Researcher: The target is a bacterial ferredoxin, a small iron-sulfur protein that carries electrons, and the design is a helical minibinder of 94 residues.

Target sequence: MAYVIAEPCIGTKDTACADACPVDCIHPKKGEDGNEEAVQLFIDPVECIDCGACVPVCPVSAIYAADDLPDKWAEFQEKNAAHFGR

Starting binder: MEELRRRVRRELRRMRRILGDRRQARLADSRIRDLERRLMRMESVEERKRETRRHFRELMRRLSVSERKKRRVRREFGRIILAMMAMVAIKAHQ

Structure prediction before any mutation:
Amino acid sequence: MAYVIAEPCIGTKDTACADACPVDCIHPKKGEDGNEEAVQLFIDPVECIDCGACVPVCPVSAIYAADDLPDKWAEFQEKNAAHFGR
Amino acid sequence: MEELRRRVRRELRRMRRILGDRRQARLADSRIRDLERRLMRMESVEERKRETRRHFRELMRRLSVSERKKRRVRREFGRIILAMMAMVAIKAHQ
């Protein structure tokens, strides 16, 4: 299972999680196409290696393992996947 | 540094147990050791990320095991990479 970026990221888009990702599967980063337009950052569930490095670096604690994702944010699992066409 | 190396060895043992098959275990061990050697030589963070992603994709493609086992291997791979990246960071600051 992959990690998921949930609602607290909306409006923040801190890029520490993307910098920490050892496989660079979190987008859109600062400087990438779409960063300014995106309401949040997203994790590509196909590319994610389940390492968890992104979790402690998020200043708003927006990132969860899919298995630990609170029910109130269940829609974010699909939103992350859909961003990458998954 | 020695603590991180022990962690890599431990997670590799777990990965080999998940795979079960000696040939599959040897493939994974070979790929992980090759990745470690490459990451320790690379100076660019971005190169290391690309190489890690490439090794991960190749390993998952070459393994001949169930999707359930691949998910377990994926988790162990992630733990190994965290340890290896910490090792690289220590070397860079020495």

Where is the site?

Modeller: It is mostly loop, covering target M1, A18 to D24 and the stretch from P45 to A53, where acidic and hydrophobic side chains mingle. Every structure and outcome here is computed, with nothing measured at the bench.

Researcher: The first mutant has two replacements, L39I in binder helix 2 and R71E in helix 4. The starting design has no reliable placement, so neither old residue has known contacts. Could the pair cost the binder some predicted grip?

Modeller: No, the predicted grip tightens greatly, and this becomes the template. Binder I39 makes no lasting target contact, while E71 just grazes target M1. Swapping a positive charge for a negative one may suit the target's amino terminus, but these contacts hardly explain the gain, and neither replacement can claim it alone.

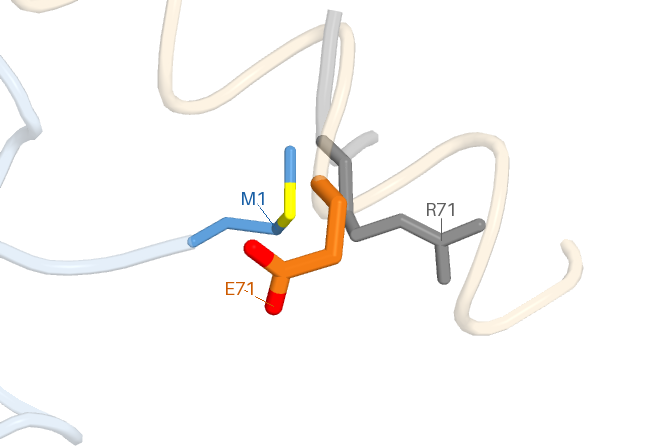
Binder R71E beside target M1, with the old side chain gray, the new one orange and target residues blue. Dashes in these pictures mark polar contacts in a single prediction; only those that persist from model to model count as bonds in the text.

Researcher: Next come K49D and F56H in helix 3, with G78N in helix 4. Binder K49 hydrogen-bonds to the backbone of target A18, D19 and C21 and rests on P22. Binder F56 lies against target E47 and I49, and G78 shares a backbone hydrogen bond with I49. Is predicted affinity enhanced over the template?

Modeller: No, it is greatly diminished, and the binder loses its defined position. Lysine can donate hydrogen bonds to several carbonyl oxygens, which aspartate would repel. That is one plausible cause, though the other replacements also disturb contact positions.

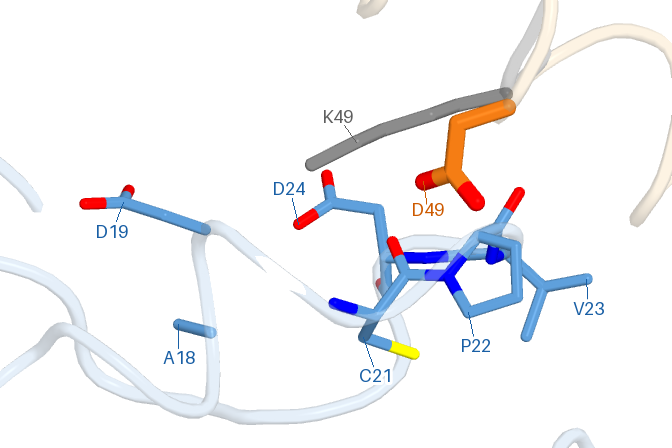
Binder K49D laid onto the template's pose, near target A18, D19, C21 and P22.

Researcher: Now take R31F in helix 2, T52I in helix 3 and E71R. Binder R31 has no stable contact, T52 leans on target V23, and E71 grazes M1. Do these damage the modelled interface?

Modeller: Yes, predicted binding suffers. F31 finds no partner, I52 still meets V23, and R71 grazes M1. Elsewhere, binder R74 and G78 lose their hydrogen bonds to the backbone of target V46 and I49. Helix 4 may sit differently, but no single replacement can be blamed.

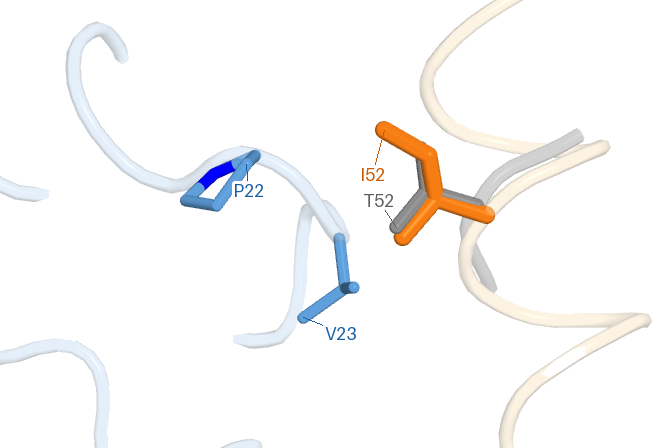
Binder T52I with target P22 and V23.

Researcher: Binder R57, in helix 3, lies against target E47 and forms a salt bridge with it. Up, down or flat: how does R57Y affect predicted binding?

Modeller: Far down, with no dependable docking left. Tyrosine has no positive charge to offer the glutamate, so losing the salt bridge is the likely cause.

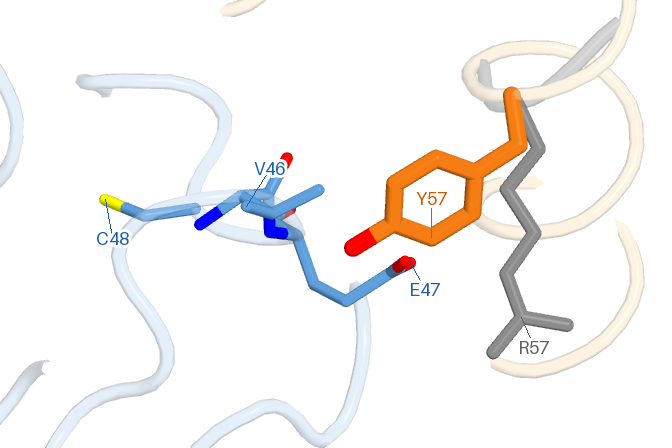
Binder R57Y laid onto the template's pose, near target V46, E47 and C48.

Researcher: Back to binder G78, whose backbone bonds to that of target I49. Does G78L alone tighten or loosen the modelled complex?

Modeller: It loosens it severely, leaving the binder's position uncertain. Glycine lets a helix approach another backbone closely, and leucine probably needs room that the target loop cannot give.

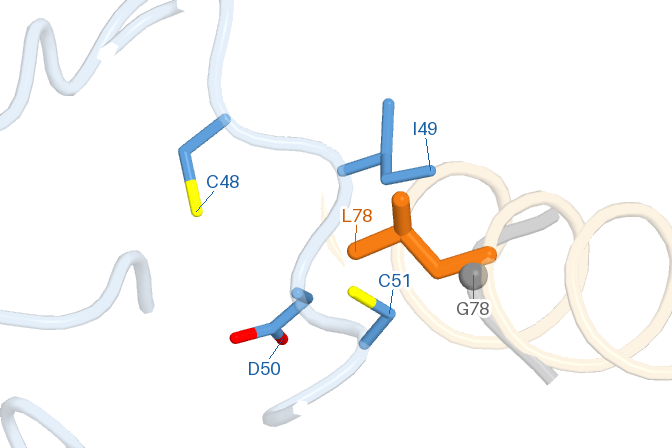
Binder G78L laid onto the template's pose, near target C48, I49, D50 and C51.

Researcher: Binder V81 would be one carbon smaller than the present I81, which sits in helix 4 against target P22 and I49. Could I81V cost some predicted grip?

Modeller: No, the predicted grip tightens, and I81V is carried forward in the template. Valine touches the same two residues. It may preserve the hydrophobic contact while letting the helix settle more comfortably.

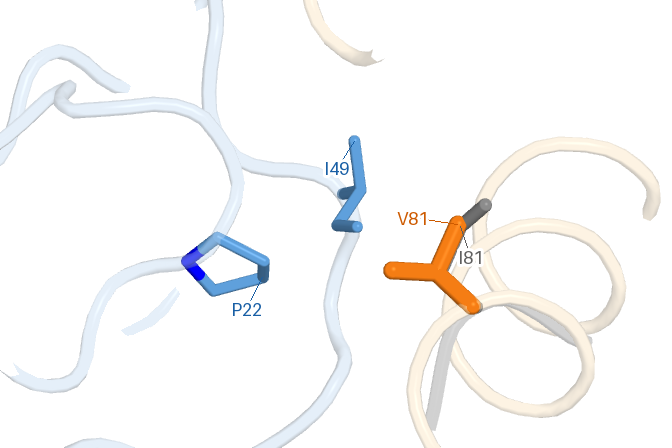
Binder I81V with target P22 and I49.

Researcher: The next mutant pairs R53E in helix 3 with R74Y in helix 4. Binder R53 rests on target V23 and hydrogen-bonds to its backbone. R74 bonds to the backbone of target V46 and C48 and lies along I49 and D50. Is modelled affinity enhanced?

Modeller: No, it is sharply diminished, with no clear binding arrangement. Both arginines appear to serve exposed carbonyls on an acidic surface. Glutamate cannot donate those bonds, and tyrosine offers just one hydroxyl, so either change could be responsible.

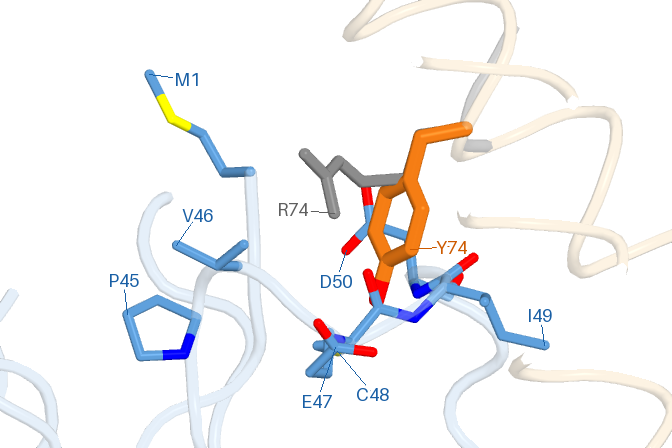
Binder R74Y laid onto the template's pose, near target V46, C48, I49 and D50.

Researcher: Suppose R53E comes with E71A and F77H instead. Binder R53 holds target V23 as before, E71 now hydrogen-bonds to the backbone of M1, and F77, in helix 4, covers target I49. Does this damage the predicted interface?

Modeller: Yes, modelled binding suffers badly, and the binder no longer settles in one place. Both mutants carrying R53E fare poorly, consistent with repulsion from the acidic site. However, alanine also removes a hydrogen-bonding group and histidine is a more polar cover for I49, so the cause stays open.

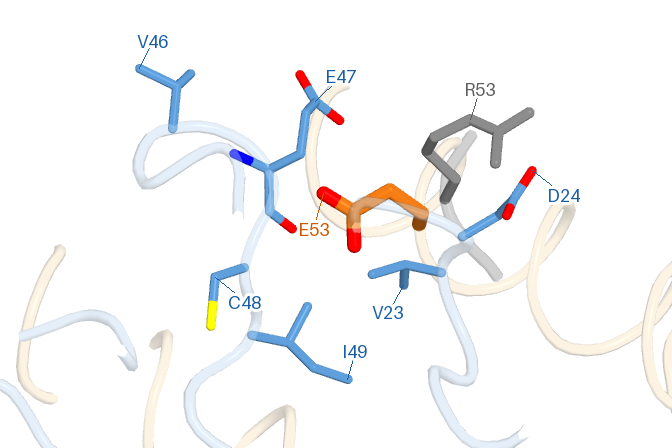
Binder R53E laid onto the template's pose, near target V23, D24 and E47.

Researcher: Consider E71R, V81I and A83L, all in helix 4. Binder E71 bonds to target M1, V81 touches P22 and I49, and A83 has no regular partner. Is predicted binding up, down or flat?

Modeller: Steeply down, without a trustworthy placement. V81I undoes a replacement that helped by itself, which probably contributes. The roles of the charge reversal at 71 and the larger residue at 83 cannot be separated.

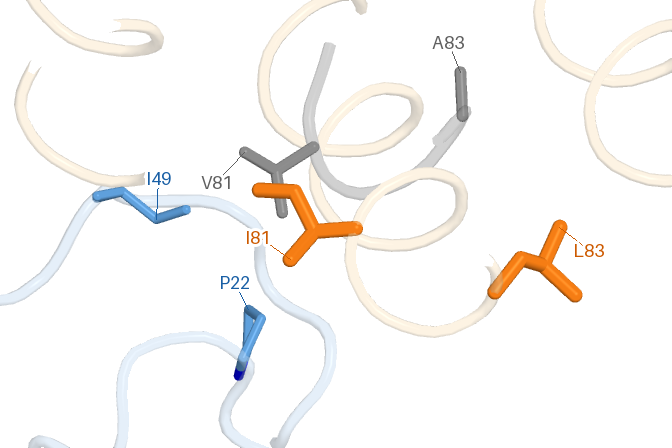
Binder V81I and A83L, with target P22 and I49.

Researcher: What about E71A with R75L, also in helix 4? Binder E71 has its bond to M1, while R75 only brushes target I49 and D50. Does the modelled complex tighten or loosen?

Modeller: It loosens greatly, and the docking becomes unreliable. Alanine cannot keep the side-chain bond to M1, and leucine removes a positive charge near D50. Either loss might matter, even though R75 makes so little direct contact.

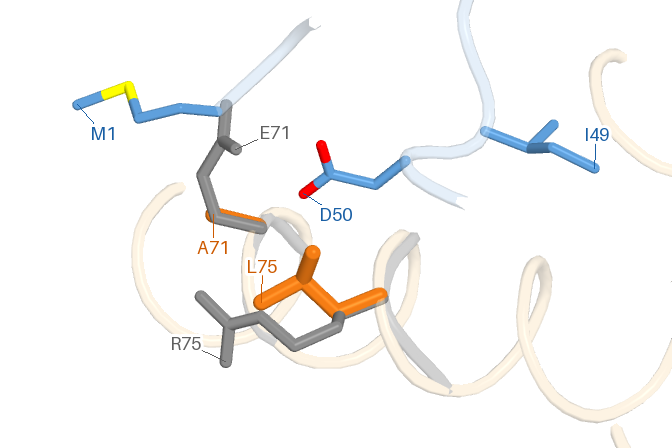
Binder R75L and E71A laid onto the template's pose, near target M1, I49 and D50.

Researcher: G78S puts a small, polar side chain where binder glycine meets the backbone of target I49. Could that cost some predicted grip?

Modeller: Yes, the predicted grip loosens drastically, and no convincing complex remains. Serine and leucine each do harm alone, and asparagine was part of another large loss. This suggests there is too little space for a side chain, whatever its polarity.

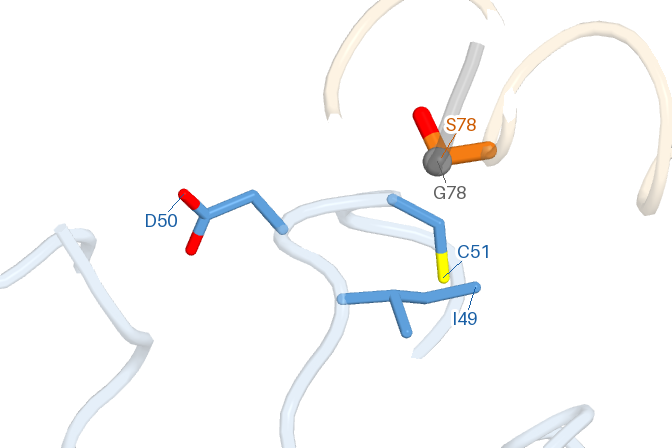
Binder G78S with target I49, D50 and C51.

Researcher: The next mutant combines R31I in helix 2 with E67L and M84F in helix 4. None of the old residues keeps a contact with the target. Is predicted affinity enhanced?

Modeller: Yes, it is enhanced, and all three enter the template. The new residues also stay clear of the target, so contacts do not explain the gain, though together they might steady the binder's fold. The backbone bond from binder G78 to target I49 disappears, suggesting that glycine's small size matters more than that bond.

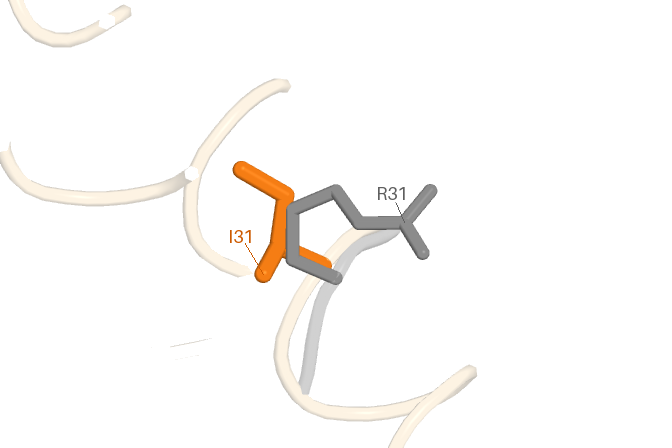
Binder R31I, with no target residue close enough to draw.

Researcher: Binder S30, in helix 2, has no persistent target contact. Does S30R damage the modelled interface?

Modeller: No, predicted binding holds about level, and the template keeps serine. Arginine finds no partner either. Extra positive charge seems to offer little when it is out of reach of the site.

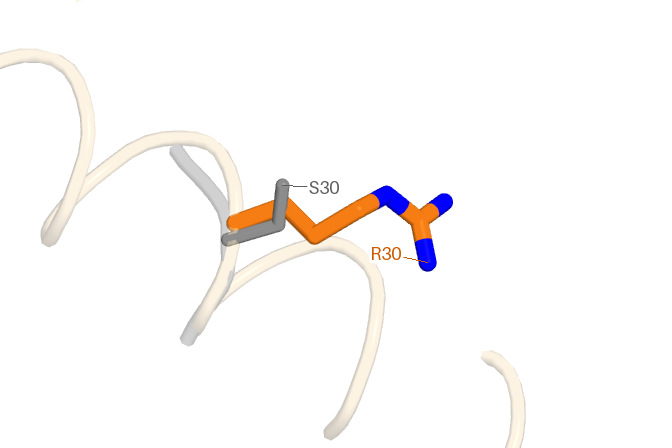
Binder S30R, with no target residue near enough to show.

Researcher: Try R14E in helix 1, Q24D in helix 2 and R48F in helix 3. Binder R14 and Q24 make no lasting target contacts, and R48 skims target P22. Is predicted binding up, down or flat?

Modeller: Essentially flat, so none is kept. The two new acids stay off the target, while F48 settles against P22, as does binder M85. Aromatic rings often suit proline, but here the added contact brings no net predicted benefit.

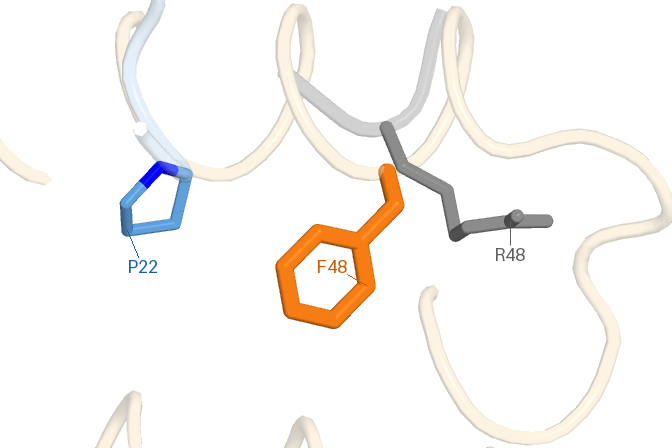
Binder R48F with target P22.

Researcher: Binder F56 lies against target E47 and I49. Does F56M tighten or loosen the modelled complex?

Modeller: It loosens it greatly, and the binder has no definite seat. Methionine is hydrophobic too, so that property alone seems insufficient. The broad, rigid phenyl ring probably fits this surface in a way that a flexible chain does not, nor perhaps the smaller, polar histidine seen earlier.

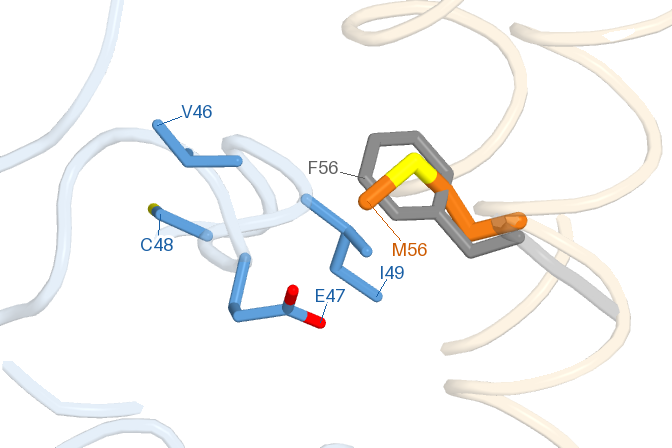
Binder F56M with target V46, E47, C48 and I49.

Researcher: Binder D29, in helix 2, has no steady partner on the target. Could D29S cost some predicted grip?

Modeller: No, the predicted grip stays about as before, and the template is unchanged. Serine makes no contact either, so this charge probably matters little to the interface.

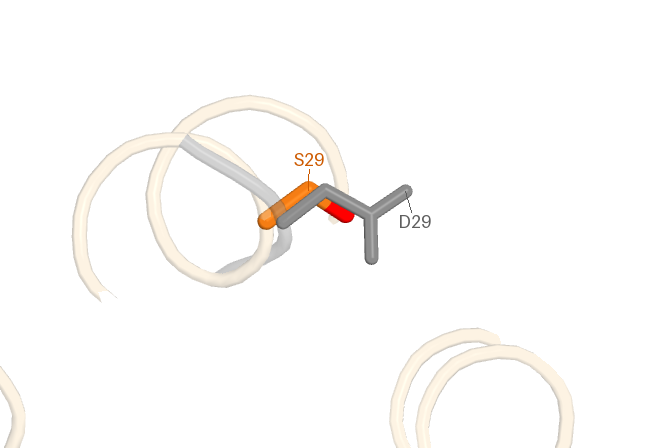
Binder D29S, with no target residue within drawing range.

Researcher: Which design is best overall?

Modeller: The template carrying R31I, L39I, E67L, R71E, I81V and M84F. Its interface is confidently modelled, and its predicted binding is far better than the start's.

Final binder: MEELRRRVRRELRRMRRILGDRRQARLADSIIRDLERRIMRMESVEERKRETRRHFRELMRRLSVSLRKKERVRREFGRIVLAFMAMVAIKAHQ

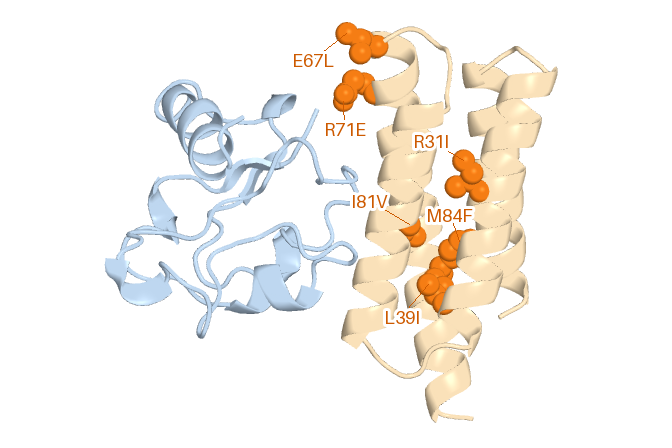
The whole final complex, with the target pale blue, the binder pale orange and side chains that differ from the start as orange spheres.

Researcher: So what does this target want from a binder?

Modeller: The predictions favor positively charged hydrogen-bond donors around a snug hydrophobic centre, presented by helices 3 and 4. Binder K49 reaches the backbone of target A18, D19 and C21, R53 that of V23, and R74 that of P45, V46 and C48. Binder R57 and R75 form salt bridges with target E47 and D50, while E71 bonds to M1. Among these, only R57 is tested alone.

At the centre, they favor phenylalanine at 56, valine over isoleucine at 81, and glycine at 78, all near target I49. Binder F77 also covers I49, T52 meets V23, and L82 rests on C51. Binder E46 sits close to the like charge of target D24, a possible weakness that remains untested. The predictions argue against adding a side chain at 78, giving up the ring at 56, or replacing the basic contact residues with acidic or neutral ones.